Biochemist: The target is a CRM domain-containing protein from Gammaproteobacteria.

Target sequence: MAISNEQRKAYRAIGHQLNPIVTIASNGLTEGVIEELNRALDDHELIKIKVSVGDRELKKEVIAEVLKISKAELVQQIGNTALLIRRNPKAKPNLSNLKRL

Starting minibinder: GNERRREARRLVREYERELRELERRADRKYRESGNDEMRRKVRRNFRLFLQILRSAQRDGDIEDIRRLYRRFMRIFERYLRRQ

Modelled complex:
Amino acid sequence: MAISNEQRKAYRAIGHQLNPIVTIASNGLTEGVIEELNRALDDHELIKIKVSVGDRELKKEVIAEVLKISKAELVQQIGNTALLIRRNPKAKPNLSNLKRL
Amino acid sequence: GNERRREARRLVREYERELRELERRADRKYRESGNDEMRRKVRRNFRLFLQILRSAQRDGDIEDIRRLYRRFMRIFERYLRRQ
């Protein structure tokens, strides 16, 4: 099920305060970047990423690929940043951006 | 199953060959004009295109492979037309 409008609004409010924690840039979606992305989603559930590839059309495809490989959902995209959500029932409260509140 | 995965591999091999040729042409263009920034951008973006195509290949998603190829071709054609 896709996230509801109410959930999306709540995630955006939390996400406004977040800094990008994973950057996808010139080296692309390396194994290390993918591992970093999955760990960030496992720990924090709601994360902001930066996609700095210098081409608007490619940025769209990179974000689509990120969503596919991570199974995350896109909450919001502004410029070069994307806010992603992937819930983890086992996320520790002190690490989750959703559970610390 | 088997037939779809075989077709996906064939398509991606063909598309990678064509995109590599465009990448070589764009690299030559910007090398000759001394535009190192665009040379790096073309090379980096080509690597990303290959990663994304190979992901669609692993899924056996023929329609997505064709869609991605068309998108990437348009992007490289812009690089070749840019002054």

Structural biologist: All structures and effects on binding here are computed, and none is measured.

Biochemist: The first variant is D59A/F72H. The binder's D59 forms a salt bridge with the target's K68, and F72 rests against the target's E61. What happens?

Structural biologist: The calculation strongly disfavors it and finds no reliable binding arrangement. Losing a charge pair and a large hydrophobic ring could each contribute.

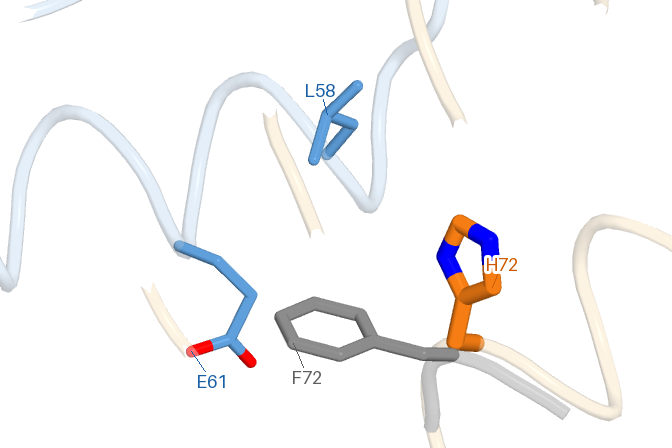
F72H near the target's L58 and E61, with the old side chain gray, the new one orange and target residues blue. In every panel, a dashed line is a polar contact in that particular model; only those that persist from model to model count as bonds in the text.

Biochemist: What about R71T, in helix 3? The arginine lies against the target's E57 and E61 and pairs with E61.

Structural biologist: It is predicted to bind better and becomes the baseline. Threonine keeps contact with E57, and the binder's R74 gains a salt bridge to it. The shorter side chain may give R74 access, while the binder's R67 still serves E61.

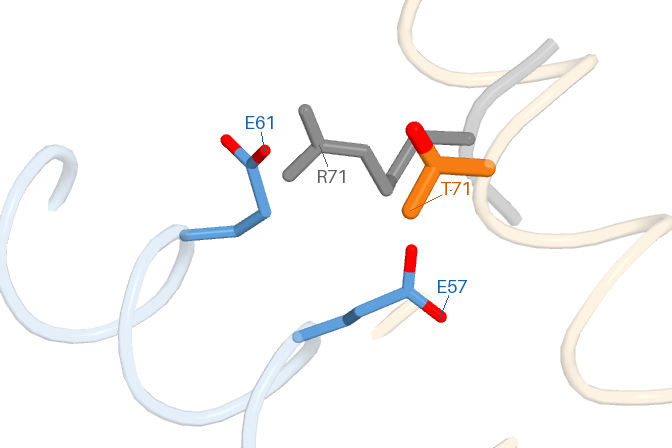
R71T beside the target's E57 and E61.

Biochemist: And R44K/L68E? R44 touches the target's S26, and L68 its E61.

Structural biologist: This is predicted to be severely deleterious, with no convincing complex. Putting a glutamate next to the target's E61 probably causes repulsion, though the lysine's part can't be separated out.

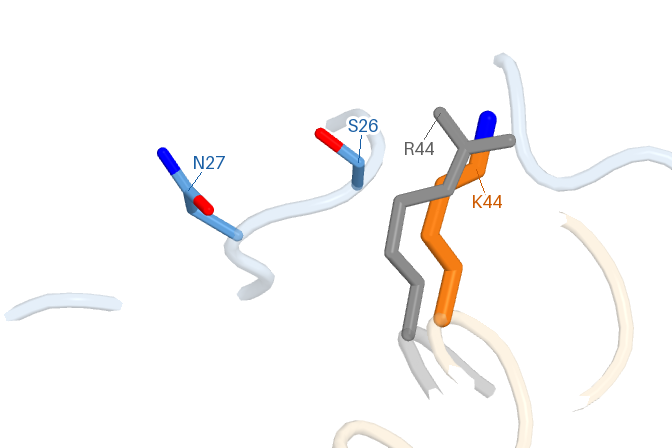
R44K near the target's S26 and N27.

Biochemist: R67F/R78I replaces two salt-bridging arginines: R67 pairs with the target's E61, and R78 with its D55 and E57.

Structural biologist: Affinity is expected to fall sharply, and the binder has no dependable placement. Hydrophobic side chains cannot balance those carboxylates, which likely explains the loss.

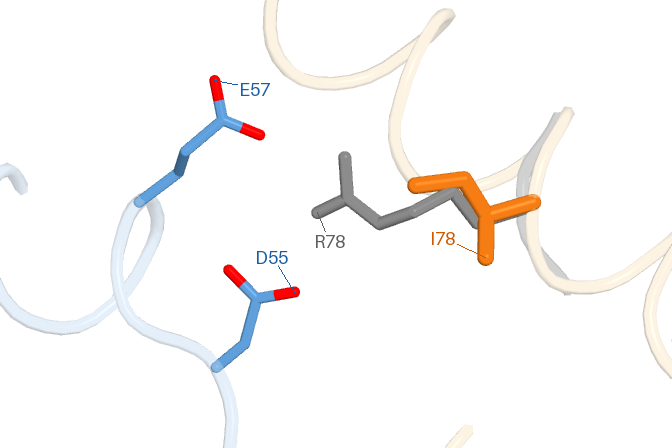
R78I near the target's D55 and E57, with the variant laid onto the earlier design's pose.

Biochemist: How does R44I/R78F fare, changing the contact with the target's S26 and the bridges to D55 and E57?

Structural biologist: It is predicted to bind far worse, again without a credible complex. Both variants lacking R78 suffer, suggesting that its charge matters, but each carries a second edit.

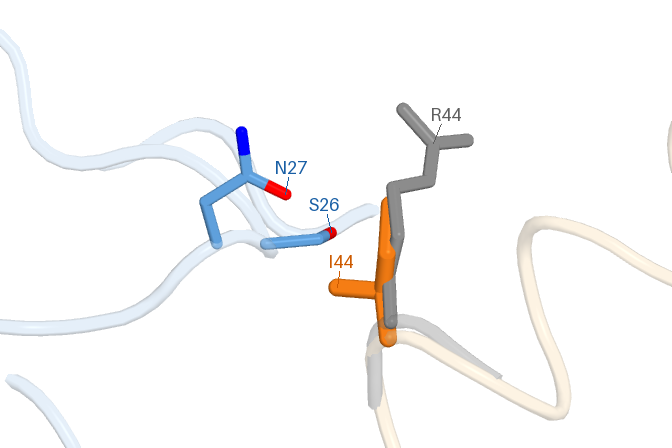
R44I near the target's S26 and N27, with the variant laid onto the earlier design's pose.

Biochemist: Next is R44D/N45H, in helix 2. R44 sits against the target's S26, and N45 against its L58.

Structural biologist: The modelled interface improves, so both edits join R71T in the baseline. Aspartate still touches S26. Histidine keeps L58 and adds a hydrogen bond to the backbone of the target's V53, while the binder's L48 loses contact with V53. A ring that both packs and hydrogen bonds may suit this spot, though either edit could be responsible.

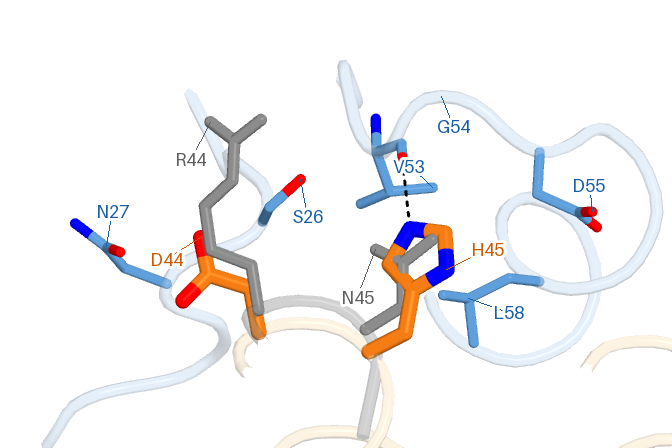
R44D/N45H with the target's S26, V53 and L58.

Biochemist: E23K reverses a charge in helix 1, where the glutamate has no steady target contact.

Structural biologist: That is predicted to be neutral, and the baseline stays. Lysine doesn't engage the target either, presumably being too distant.

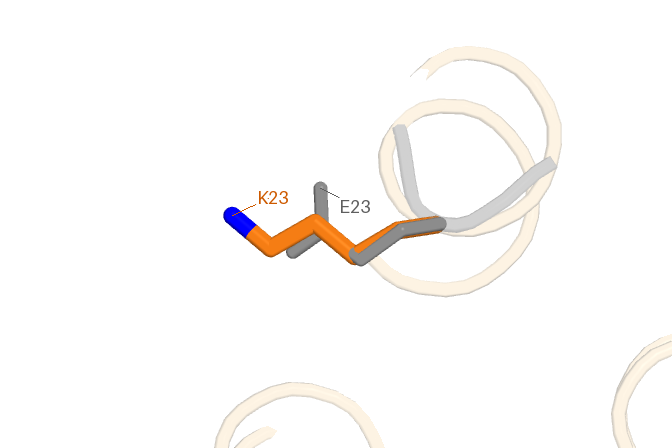
E23K, with no target residue close enough to be drawn.

Biochemist: What of L48I/I52L? L48 touches the target's S26, G28, L58 and V62, and I52 its E61, V62 and E65.

Structural biologist: Predicted binding is about the same, so neither is kept. I48 contacts G28, V53 and L58, and both positions lose V62. The binder's R47 and Q51 gain hydrogen bonds to the target's N27, and Q51 shifts its packing from L29 to G28, while K41 stops packing against the target's G54. Gains and losses may cancel.

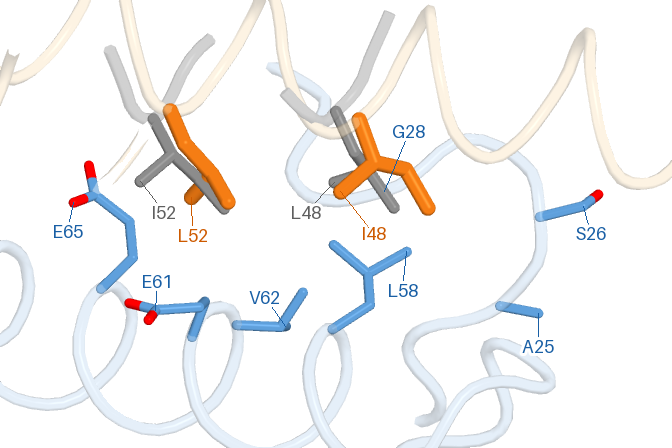
L48I/I52L with the target's G28, L58, E61, V62 and E65.

Biochemist: In the baseline, neither R47 nor Y69 holds a steady target contact. What does R47K/Y69F do?

Structural biologist: The calculation shows no real preference, and the baseline stands. Neither replacement picks up a contact, so these conservative edits seem to leave the interface alone.

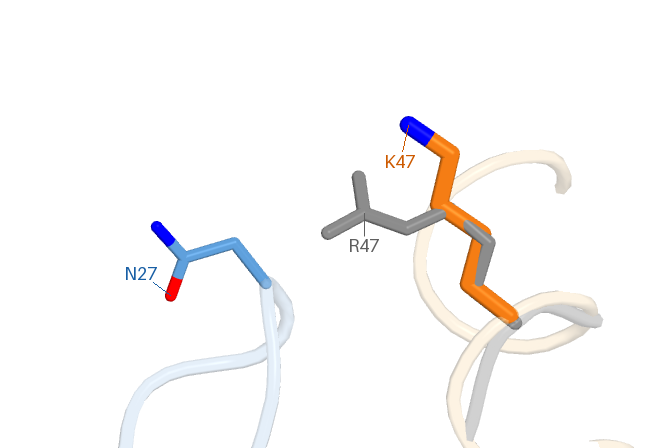
R47K near the target's N27.

Biochemist: Now S55G/D59Y. The serine hydrogen bonds to the target's E65 and K68, and the aspartate pairs with K68.

Structural biologist: It is expected to reduce affinity. Glycine only grazes E65, and tyrosine leans on K68 without balancing its charge. The binder's D64 pairs with K68 instead, apparently too little compensation. Glycine may also loosen the helix.

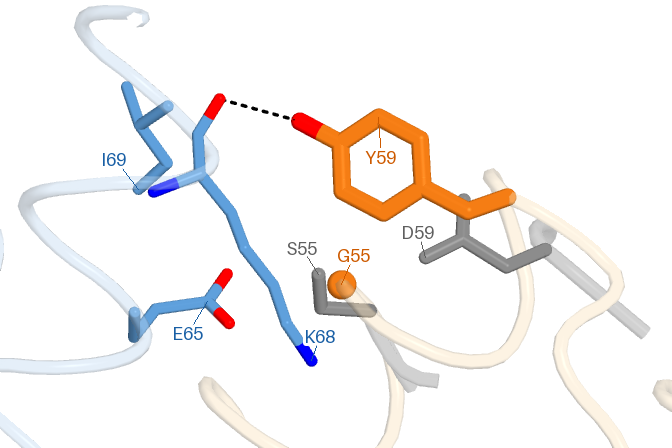
S55G/D59Y with the target's E65, K68 and I69.

Biochemist: And K41L/R67P? K41 touches the target's G54 and hydrogen bonds to its backbone, while R67 bridges to E61.

Structural biologist: The modelled interface deteriorates badly. Leucine merely brushes the target's S26 and V53, and proline makes no lasting contact, although the binder's D61 gains a bridge to the target's K68. Two polar anchors disappear, and proline probably distorts helix 3.

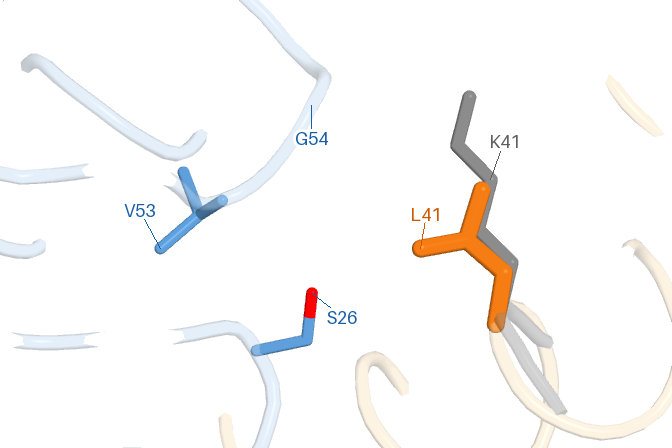
K41L near the target's S26, V53 and G54.

Biochemist: E21A trims a helix 1 residue with no consistent target contact. Does it register?

Structural biologist: Affinity is expected to stay much the same, and the edit isn't adopted. Alanine also remains outside the interface.

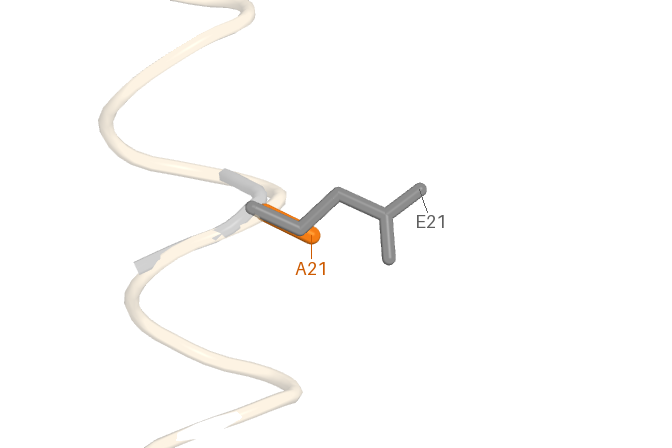
E21A, with no target residue within drawing range.

Biochemist: Take R67L/T71V. R67 pairs with the target's E61, and T71 touches its E57.

Structural biologist: It is heavily disfavored by the calculation, which cannot settle on a complex. Two nonpolar groups would face acidic residues, probably a poor match. All three variants replacing R67 fare badly, though none changes it alone.

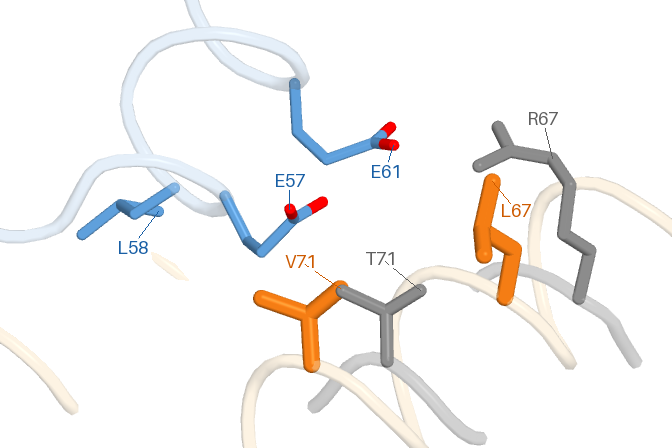
R67L/T71V near the target's E57, L58 and E61.

Biochemist: What about L48I/R82A? L48 contacts the target's S26, G28, L58 and V62, while R82, in the terminal loop, has no steady partner.

Structural biologist: The pair is predicted to be beneficial and enters the baseline. I48 packs against G28, V53 and L58, and A82 stays unengaged. Again R47 hydrogen bonds to the target's N27, Q51 gains the N27 backbone and G28, and K41 loses its G54 packing. Those shifts accompany both L48I variants, so isoleucine's branching may reseat helix 2 against this loop. Still, a contribution from R82A can't be excluded.

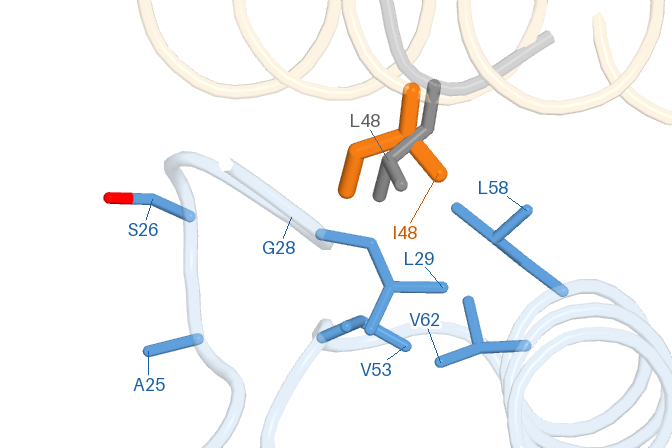
L48I among the target's S26, G28, V53, L58 and V62.

Biochemist: R24E/D64Q changes two charged residues, neither in steady contact with the target in the baseline.

Structural biologist: The predicted effect is neutral, so the baseline is unchanged. Neither new residue finds a partner, which suggests these charges matter little.

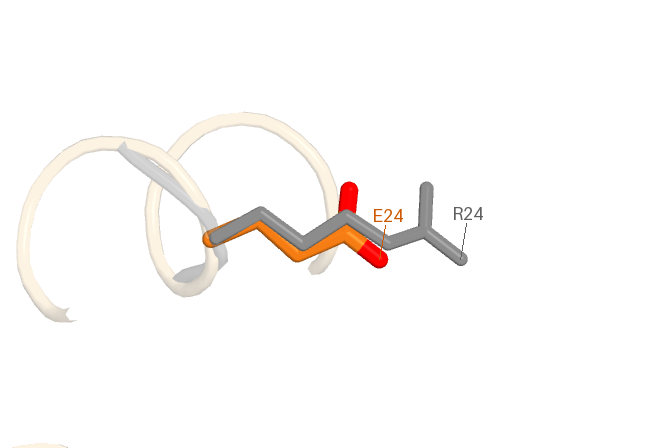
R24E, with no target residue near enough to show.

Biochemist: How about K41M/I52L? K41 hydrogen bonds to the backbone of the target's G54, and I52 contacts E61, V62 and E65.

Structural biologist: This one is predicted to bind worse. Methionine cannot donate that bond and scarcely reaches G54, while leucine again loses V62. Either loss could be the cause.

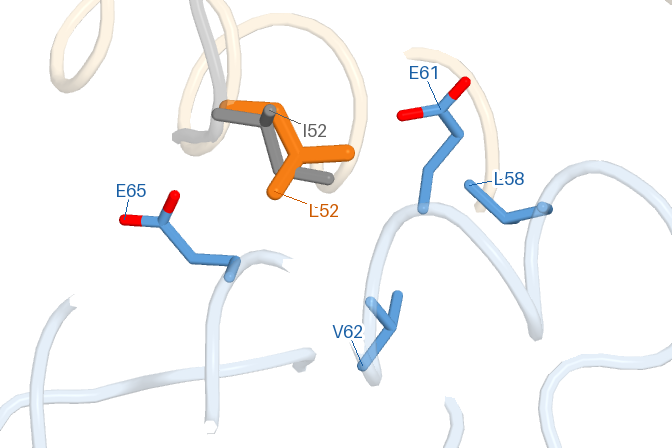
I52L with the target's L58, E61, V62 and E65.

Biochemist: K41Y/I48L changes that same G54 partner and restores leucine where I48 touches the target's G28, V53 and L58.

Structural biologist: A large drop in affinity is expected. Tyrosine keeps the G54 hydrogen bond and packs there too, while leucine trades V53 for V62. However, H45 loses its bond to the V53 backbone, and R47 and Q51 lose theirs to N27. The N27 losses fit undoing L48I, and tyrosine's bulk may add to the disturbance.

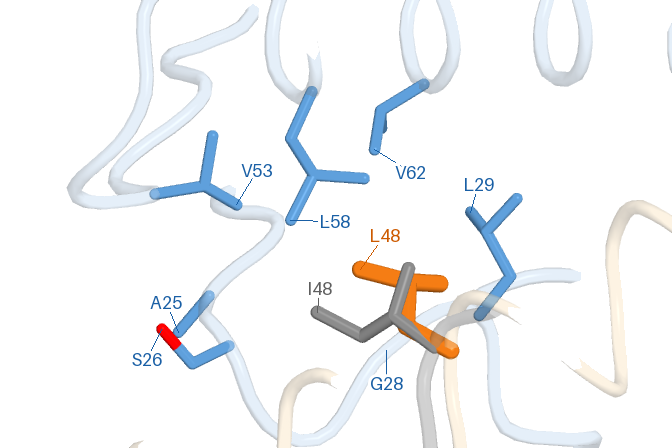
I48L among the target's G28, V53, L58 and V62.

Biochemist: Q83N shortens the binder's C-terminal residue, which has no stable target contact.

Structural biologist: It is predicted to bind about equally well and isn't carried forward. Asparagine offers similar chemistry and likewise finds no partner.

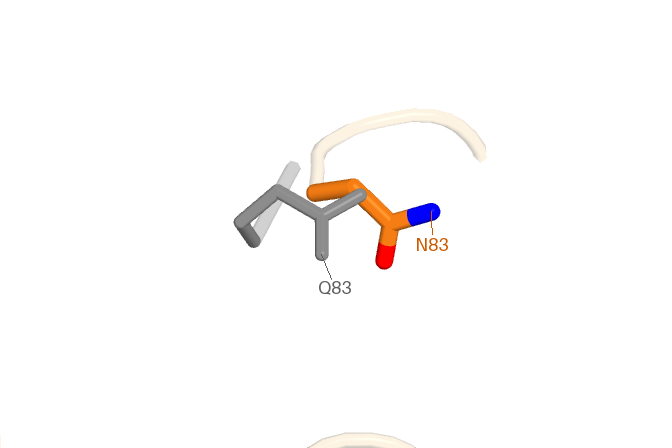
Q83N, with no target residue close enough to appear.

Biochemist: And S55N/F72L? S55 hydrogen bonds to the target's E65 and K68, and F72 now only skims its L58.

Structural biologist: The modelled interface deteriorates markedly. Asparagine bonds to and packs against E65 but loses K68, and leucine has no steady contact. The binder's I48 gains the target's S26, but Q51 loses its packing on G28 and I75 its packing on L58. Asparagine may be too large here, or F72 may brace the binder's helices.

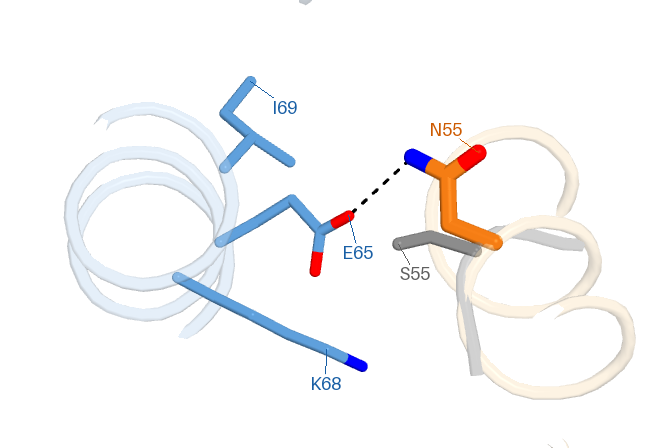
S55N with the target's E65, K68 and I69.

Biochemist: Which design comes out best overall?

Structural biologist: The one carrying R44D/N45H/L48I/R71T/R82A. It is predicted to bind far better than the start, with a confidently modelled interface.

Final sequence: GNERRREARRLVREYERELRELERRADRKYRESGNDEMRRKVRDHFRIFLQILRSAQRDGDIEDIRRLYRTFMRIFERYLRAQ

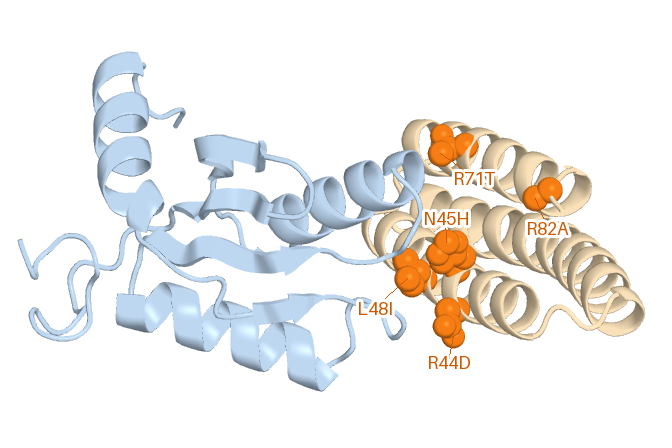
The final complex, with the target pale blue, the binder pale orange and side chains that differ from the start as orange spheres.

Biochemist: So what does this target want from a binder?

Structural biologist: The predictions favor a hydrophobic center ringed by polar contacts. The binder's I48, F49 and I75 cover the target's L58, and I52 reaches V62. Variants with the best outcomes keep isoleucine at 52, and the best has it at 48 too.

Along the target's loops, they favor hydrogen bonding side chains: K41 to the G54 backbone, H45 to the V53 backbone, and R47 and Q51 to the stretch from S26 to L29. Aspartate at 44 fits beside S26.

The target's acidic D55, E57 and E61 are best met by the binder's R67, R74 and R78, with a short threonine at 71. Further along, small polar S55 serves the target's E65 and K68, and acidic D59 pairs with K68.

The calculations argue against nonpolar replacements for K41, R67 or R78, an acid at binder position 68, proline or glycine in the contacting helices, and replacing S55, D59 or F72. These cautions come from paired edits, so individual blame is uncertain. The edits in helix 1 and at the last residue make little predicted difference.